Biochemist: The target is argininosuccinate lyase from Devosia: MNTIIKGGAAALVLLGSALPVAAEDVYFTLYNESNRSLHYFYASPSNSTSWGPDLLRGGYTLRAGYNGTVTIADDSTECYYDFKFIMGDRSETVVNEINICDLGSYTIYD

The starting antibody Fv, with heavy (HC) and light (LC) chains each numbered sequentially, is: VH: QVQLQQSGAELVKPGASVKISCKASGYTFTNYFMNWVKQRPGKGLEWIGQIYPEDDEINYNGKFKGKATLTADKSSSTAYMQFSSLTSEDSAVYFCARIPLKPEDTEAYWGQGTTLTVSS VL: DIQMTQTTSSLSASLGDRVSISCRASQDISNELNWYQQKPDGTVKLLIHYTSNLASGVPSRFSGSGFGTDYSLTITNLEQEDIATYFCQQGKKLPLTFGAGTKLEIK

Predicted complex (target, then binder):
């Protein structure tokens, strides 16, 4: 609300909408519709200068034609993230400015 | 403690086939690529290829396609490399290796090497 | 394929010296460079991964640096146990490729 209106009424309106938004984990489905296995997946806020750790923990890979649930639990409140995918043949794809707050799924293509 | 134990030295005639083994212990065999590397005196190190034992995903150096065949046995944690139609150019020391491929990997492991001699 | 060039094939130095070994890639490898030590008995171990990260159990007198196509391994306070051949290896693209090696000798 950009400072629009009256003193007392504005305070009541803000009470309903002013609850702090905790940093919540973000979940989405990742589909691999490429012809290669996904071996490494990095995601970080677009305003970050570092990638952080691989999200495919414990040596997990996402085979061609399969899908899995991704959890982003880095305590950030940012919505815009950069993704980096590294396939089993070492080919790399970077996609910038993905709105993960609106994301139900994401699909990797060839 | 991680160990890659390779099979022993081989002396073979041209045209033969050979299968070299690499038994892994001390880590989860299926979670990492196993690499194979050739070393000839004066020629340095050449990467042959790699296998991902969980699903048998294989990447070959094109120079070795049709020459080397990589396999893995998950139940015995053993990787294999088979050569066919051997020539004197195949005489070398061959290593299996787990090579770090991402920034957070801090570990590499190399087998002791297997000497292959192809002699008429 | 990415070619890895170590222009110095052998290097002689004295105990206690500081030496540097250069490695150049034919294209940008984005710091995806490892250094290995091969002892005279043929055993190979990792020294440095991802340009500058010291591998477990490797003495702090080893260090790595570089950017883009140009990389180096530095050894300070050279010791007798450092007699070995040193290889660089890029991990950016398949096939993985190695430098030809630099043999370090103590004079």
């Amino acid at each position: 609300m950009n400072t629009i209106i009256k003193g007392g009424a504005a305070a009541l309106v803000l009470l309903g909408s002013a609850l702090p938004v905790a940093a919540e984990d973000v979940y989405f489905t990742l589909y691999n519709e490429s012809n290669r296995s996904l071996h490494y997946f990095y995601a970080s806020p677009s305003n970050s200068t570092s990638w952080g750790p691989d999200l495919l923990r414990g040596g997990y890979t996402l085979r061609a034609g399969y899908n899995g649930t991704v959890t982003i639990a880095d305590d950030s409140t940012e919505c815009y993230y950069d993704f980096k995918f590294i396939m089993g043949d070492r080919s790399e794809t970077v996609v910038n400015e993905i709105n993960i707050c609106d994301l139900g799924s994401y699909t990797i293509y060839d | 403690q991680v160990q890659l134990q390779q099979s022993g030295a081989e002396l073979v005639k041209p045209g033969a086939s050979v299968k070299i083994s690499c038994k892994a212990s001390g880590y989860t065999f299926t979670n990492y690529f196993m690499n194979w590397v050739k070393q000839r005196p004066g020629k340095g190190l050449e990467w042959i290829g790699q296998i991902y034992p969980e699903d048998d995903e294989i990447n070959y150096n094109g120079k070795f396609k049709g020459k080397a065949t990589l396999t893995a046995d998950k139940s015995s944690s053993t990787a294999y490399m088979q050569f066919s139609s051997l020539t004197s150019e195949d005489s070398a020391v061959y290593f299996c290796a787990r090579i770090p491929l991402k920034p957070e990997d801090t570990e590499a492991y190399w087998g002791q090497g297997t000497t292959l001699t192809v002699s008429s | 394929d990415i070619q890895m060039t170590q222009t110095t094939s052998s290097l002689s130095a004295s105990l206690g010296d500081r030496v540097s070994i250069s490695c150049r890639a034919s294209q940008d490898i984005s710091n995806e460079l490892n250094w290995y030590q091969q002892k005279p008995d043929g055993t190979v171990k990792l020294l440095i991964h991802y340009t500058s990260n010291l591998a477990s159990g490797v003495p702090s007198r080893f260090s790595g640096s570089g950017f883009g196509t140009d990389y180096s391994l530095t050894i300070t306070n050279l010791e007798q146990e450092d007699i070995a051949t040193y290889f660089c290896q890029q991990g950016k693209k398949l096939p993985l490729t190695f430098g030809a090696g630099t043999k370090l000798e103590i004079k």

Where does it sit?

Structural biologist: Over the target's strand residues His39 and Tyr40 and nearby loops bearing Arg63, Gly88 and Arg90. All structures and binding effects here come from computational prediction, not experiment.

Biochemist: What happens with asparagine in place of HC Glu57, aspartate in place of HC Leu101 and glutamate in place of LC Lys92?

Structural biologist: The variant is predicted to bind far worse, with no reliable pose. Glu57 hydrogen-bonds to target His39, and Lys92 pairs with target Glu92. Reversing that charge could cause repulsion, though no mutation is isolated.

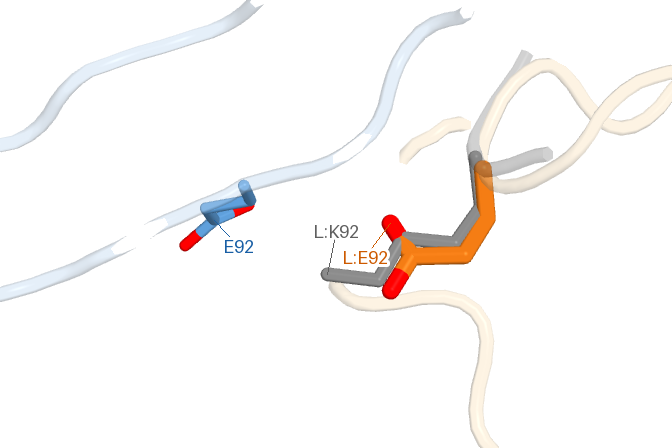
Glutamate in place of LC Lys92, overlaid on the parent pose near target Glu92, with old side chain gray, new orange and target blue. These views use one predicted model apiece and draw its polar contacts as dashes; the text goes by what most predictions agree on, which may be fewer bonds.

Biochemist: Glutamine in place of HC Glu54, and threonine in place of HC Asn59?

Structural biologist: Together they are predicted to be neutral, so the parent sequence stands. Salt bridges to target Arg63 and Arg90 disappear, but HC Gln50 takes over Asn59's hydrogen bond to target Gly88 and HC Pro100 gains one to Arg90, perhaps compensating.

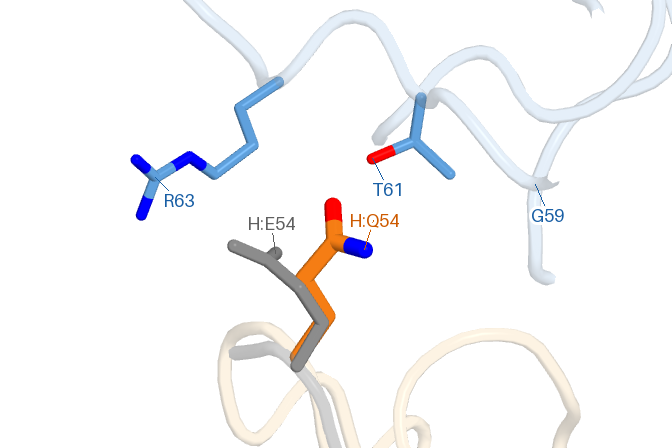
Glutamine in place of HC Glu54, with target Gly59, Thr61 and Arg63.

Biochemist: On HC, glutamine in place of Phe33, threonine in place of Glu54 and isoleucine in place of Leu101?

Structural biologist: The modelled interface deteriorates sharply, leaving placement uncertain. Losing the CDR-H1 ring that rests against target His39 and Gly88 is one plausible cause.

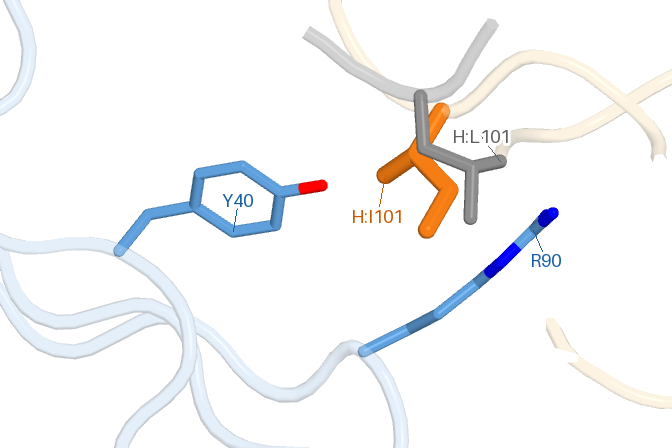
Isoleucine in place of HC Leu101, with target Tyr40 and Arg90.

Biochemist: Asparagine in place of HC Phe33, with glutamine in place of HC Asp55?

Structural biologist: That is predicted to be strongly deleterious, with no dependable pose. The same ring goes, and Asp55's contact with target Arg63 may suffer too.

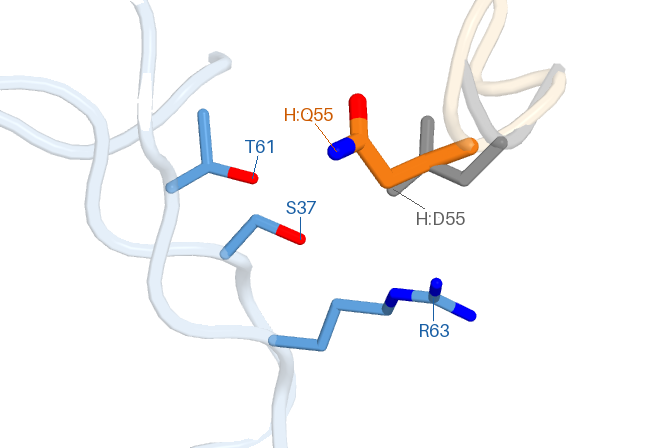
Glutamine in place of HC Asp55, overlaid on the parent pose near target Ser37, Thr61 and Arg63.

Biochemist: Phenylalanine in place of HC Asp55, and proline in place of HC Glu104?

Structural biologist: The modelled interface improves, and this becomes the parent sequence. In a shifted pose, Phe55 in CDR-H2 spans target Ser37, Thr61 and Arg63, while HC Glu57 switches from His39 to Ser37. Pro104 meets target Tyr40, trading away a hydrogen bond and a like-charge clash with target Asp54. Either mutation could be responsible.

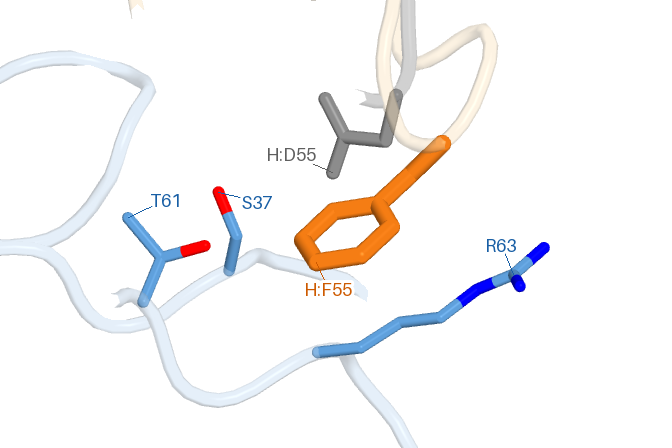
Phenylalanine in place of HC Asp55, with target Ser37, Thr61 and Arg63.

Biochemist: On HC, tyrosine in place of Phe33, lysine in place of Tyr52 and tryptophan in place of Ile99?

Structural biologist: Predicted binding is much worse, and no convincing pose emerges. Lysine removes a ring from target His39 and Thr61, while the larger residues might crowd the interface.

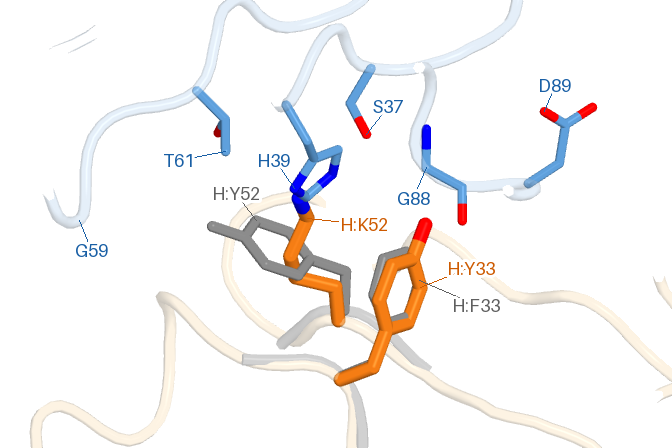
Lysine in place of HC Tyr52 and tyrosine in place of HC Phe33, overlaid on the parent pose near target His39, Thr61 and Gly88.

Biochemist: Phenylalanine in place of HC Tyr52, with glutamate in place of HC Pro104?

Structural biologist: This variant is predicted to bind worse. Phe52 keeps the packing but cannot hydrogen-bond to target Thr61, and Glu104 only grazes target Tyr42 and Asp54. The pose shifts, with HC Lys102 pairing with Asp54 and HC Glu57 losing contacts to target Ser37.

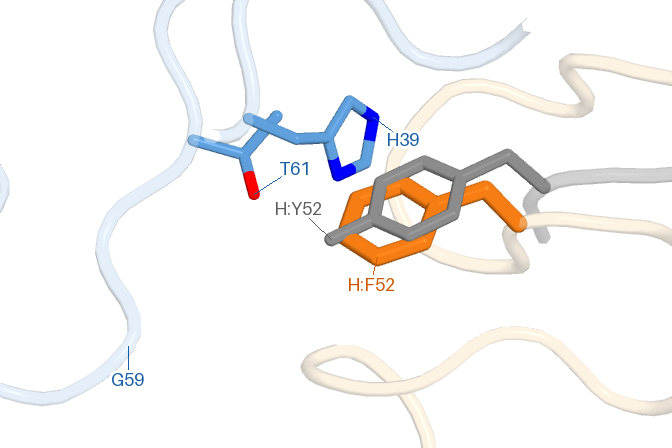
Phenylalanine in place of HC Tyr52, with target His39, Gly59 and Thr61.

Biochemist: On HC, leucine in place of Glu57, valine in place of Pro100 and leucine in place of Asp105?

Structural biologist: The combination is predicted to be highly deleterious, without a trustworthy pose. Leucine cannot reproduce Glu57's side-chain hydrogen bonding to target Ser37, and valine may loosen the CDR-H3 backbone that holds target Arg90.

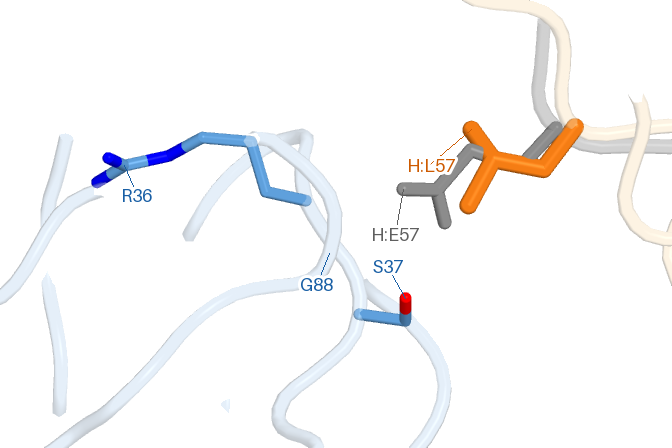
Leucine in place of HC Glu57, overlaid on the parent pose near target Arg36, Ser37 and Gly88.

Biochemist: Arginine in place of HC Asn31, and proline in place of HC Lys102?

Structural biologist: The modelled interface deteriorates greatly. Arg31 reaches target Tyr60, while Pro102 gives up lysine's packing on target Ile86, hydrogen bond to Arg90 and salt bridge to Glu92. Which mutation costs more is unresolved.

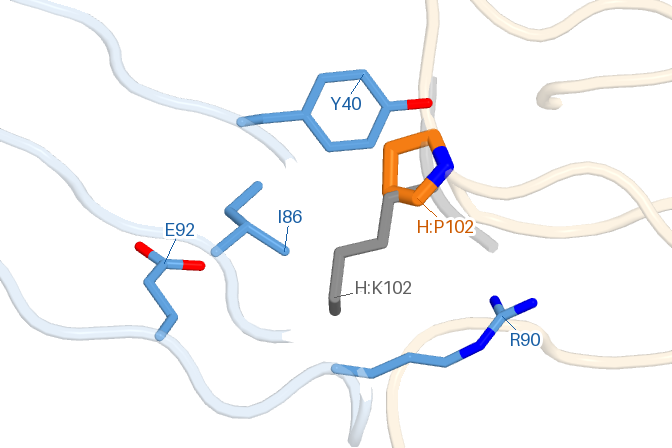
Proline in place of HC Lys102, with target Tyr40, Ile86, Arg90 and Glu92.

Biochemist: Tryptophan in place of HC Ile99, serine in place of HC Leu101 and valine in place of LC Lys92?

Structural biologist: They are predicted to be deleterious. The antibody docks differently, with Ser101 at target Gly59, Val92 at target Arg36 and Trp99 finding no stable partner. Serine is probably too small to replace leucine against target His39, Tyr40 and Arg90.

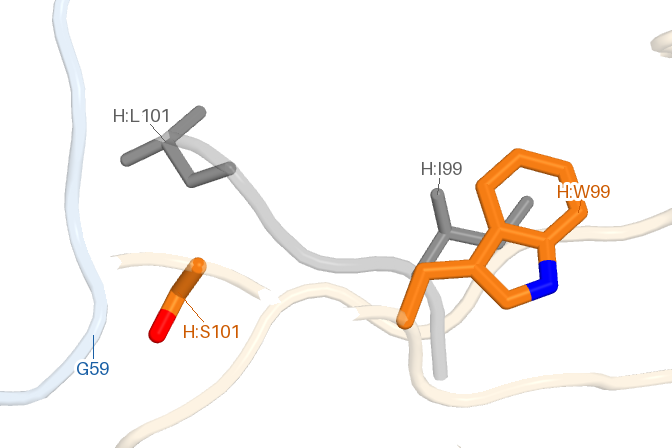
Serine in place of HC Leu101 and tryptophan in place of HC Ile99, with the old binder overlaid on the new pose near target Gly59.

Biochemist: Tyrosine in place of HC Asn31, asparagine in place of HC Asp105 and phenylalanine in place of LC Leu94?

Structural biologist: Expect far worse binding; the pose is unresolved. Both HC residues are peripheral in the parent sequence, whereas Leu94 nestles against target Asp89 and Arg90, where a ring may not fit.

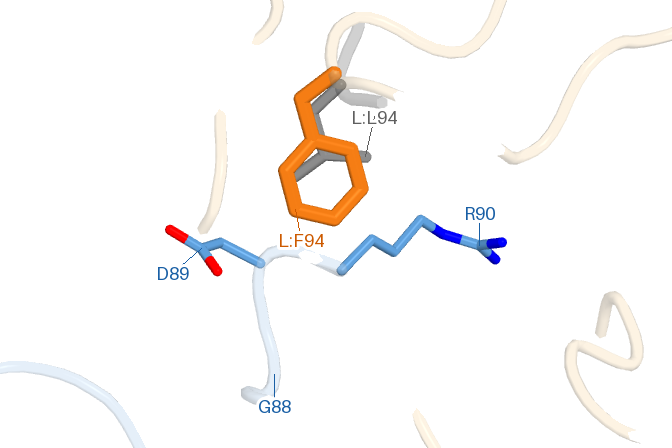
Phenylalanine in place of LC Leu94, overlaid on the parent pose near target Gly88, Asp89 and Arg90.

Biochemist: On HC, phenylalanine in place of Tyr52, proline in place of Lys102 and glutamate in place of Pro104?

Structural biologist: This is predicted to be strongly beneficial, and all three enter the parent sequence. Phe52 stays on target His39 and Thr61. Pro102 sheds lysine's bonds, but HC Pro103 now lies against target Tyr40 and Tyr42, Glu104 hydrogen-bonds to Tyr42, and Leu101's backbone switches from Arg90 to Tyr40. Only Pro102 distinguishes this from the earlier Phe52 and Glu104 variant, so it makes the difference here, perhaps by shaping CDR-H3. Its poor showing alongside Arg31 suggests context matters.

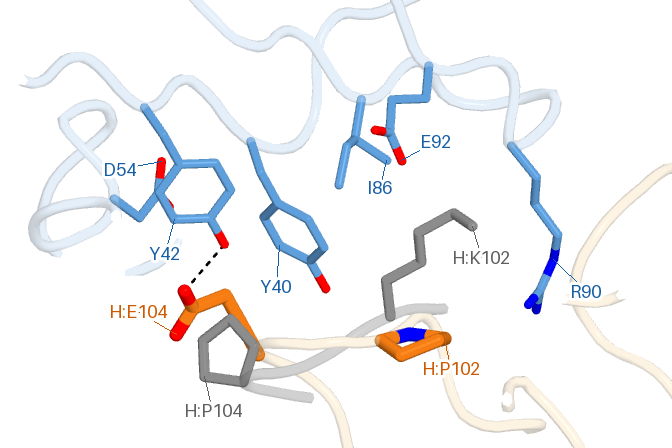
Proline in place of HC Lys102 and glutamate in place of HC Pro104, with target Tyr40, Tyr42, Asp54 and Arg90.

Biochemist: Histidine in place of HC Phe33, with threonine in place of LC Leu94?

Structural biologist: The variant is predicted to bind much worse, with no credible pose. Both mutations make hydrophobic contacts more polar, plausibly weakening packing around the target's Gly88 to Arg90 loop.

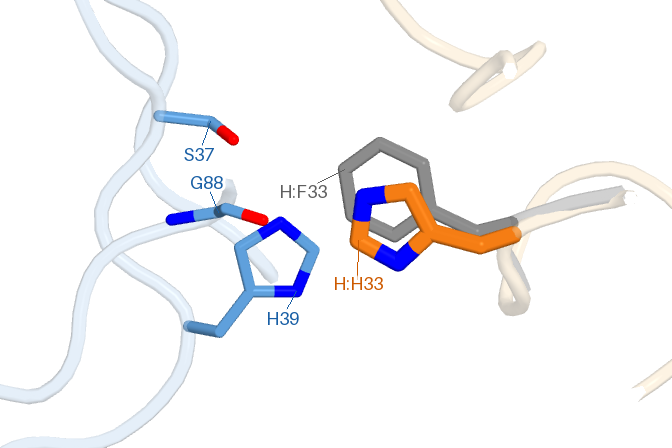
Histidine in place of HC Phe33, overlaid on the parent pose near target Ser37, His39 and Gly88.

Biochemist: Serine in place of HC Phe55, and tyrosine in place of LC Leu94?

Structural biologist: The modelled interface deteriorates severely and cannot be placed reliably. Serine presumably cannot cover target Ser37, Thr61 and Arg63, and tyrosine may crowd target Asp89.

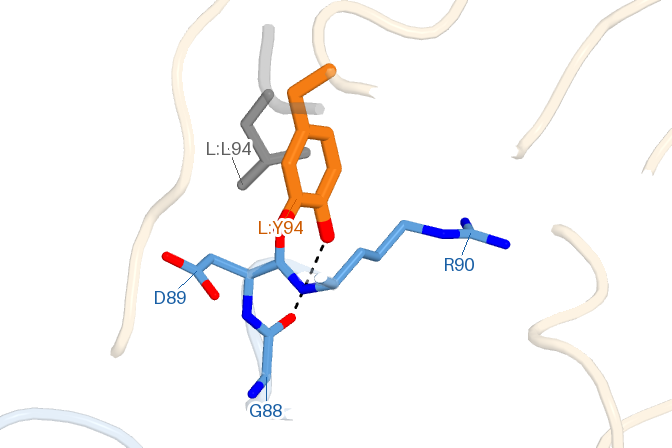
Tyrosine in place of LC Leu94, with target Gly88, Asp89 and Arg90.

Biochemist: Leucine in place of HC Glu57, with tyrosine in place of HC Asp105?

Structural biologist: Predicted binding falls steeply, leaving the pose in doubt. Leucine again lacks a polar group for target Ser37, and tyrosine could disturb Asp105's backbone bond to target Tyr40.

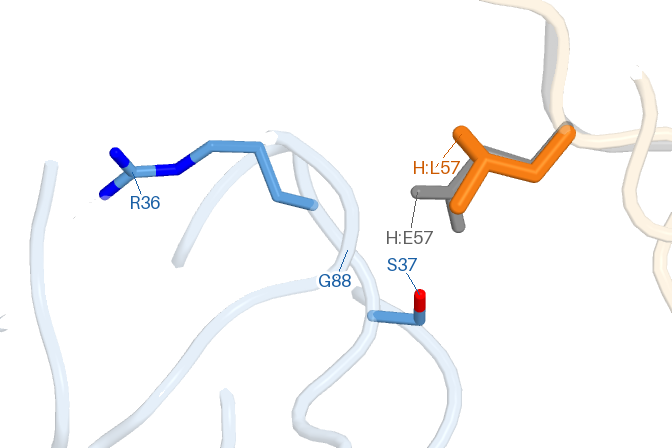
Leucine in place of HC Glu57, overlaid on the parent pose near target Arg36, Ser37 and Gly88.

Biochemist: Tyrosine in place of HC Asn59, and phenylalanine in place of HC Leu101?

Structural biologist: The pair is predicted to bind better and joins the parent sequence. Tyr59 covers target Arg36, Gly88 and Asp89, where asparagine made only glancing contact. Phe101 keeps leucine's contacts and adds target Ile86 and Gly88. Both rings probably fill spare space.

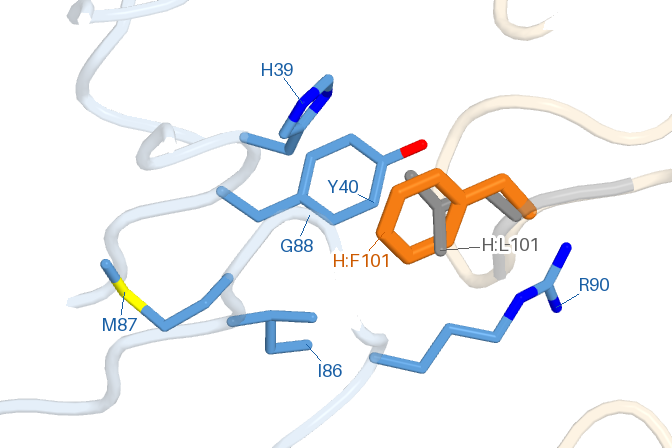
Phenylalanine in place of HC Leu101, with target His39, Tyr40, Ile86, Gly88 and Arg90.

Biochemist: Glycine in place of HC Phe52, with aspartate in place of LC Gly91?

Structural biologist: That is predicted to be deleterious. Asp91 keeps the backbone bond to target Arg90, but glycine abandons target His39 and Thr61, and HC Phe55 loses packing too. The missing ring probably supports its neighbour.

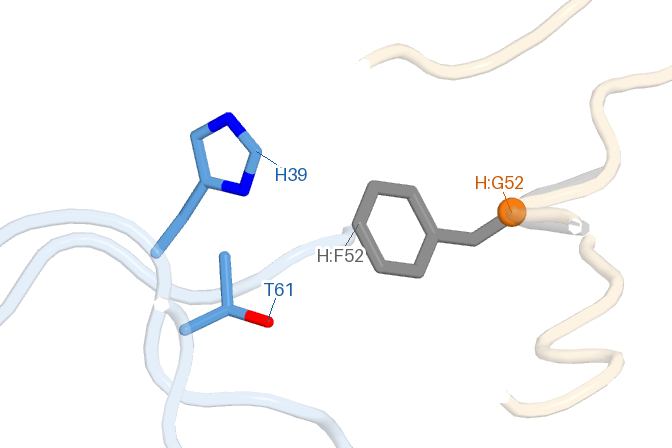
Glycine in place of HC Phe52, with target His39 and Thr61.

Biochemist: Which design is best overall?

Structural biologist: The one carrying HC Phe52, Phe55, Tyr59, Phe101 and Pro102, with Glu104 restored. It is predicted to bind far better than the start, through a confidently modelled interface: VH: QVQLQQSGAELVKPGASVKISCKASGYTFTNYFMNWVKQRPGKGLEWIGQIFPEFDEIYYNGKFKGKATLTADKSSSTAYMQFSSLTSEDSAVYFCARIPFPPEDTEAYWGQGTTLTVSS VL: DIQMTQTTSSLSASLGDRVSISCRASQDISNELNWYQQKPDGTVKLLIHYTSNLASGVPSRFSGSGFGTDYSLTITNLEQEDIATYFCQQGKKLPLTFGAGTKLEIK

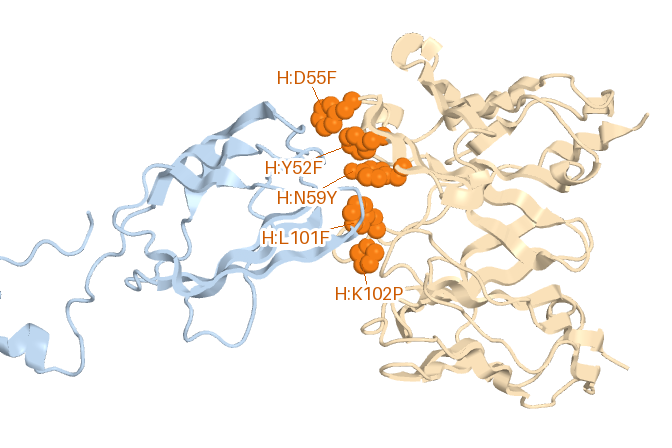
The final complex, target pale blue and binder pale orange, with mutated side chains as orange spheres.

Biochemist: So what does this target want?

Structural biologist: The predictions favor aromatic packing: HC Phe33, Phe52 and Phe101 around target His39, Phe55 against Arg63, and Tyr59 across Arg36 and Asp89. They favor polar HC Glu57 at target Ser37, and HC Pro102 with Pro103 and Glu104 along target Tyr40 and Tyr42. Target Arg90 takes backbone bonds from HC Pro100 and LC Gly91, and packing from LC Leu94. The final interface needs no salt bridge. Avoid small or polar replacements for the rings, leucine at HC position 57, and replacing LC Leu94, although those warnings all rest on combined mutations.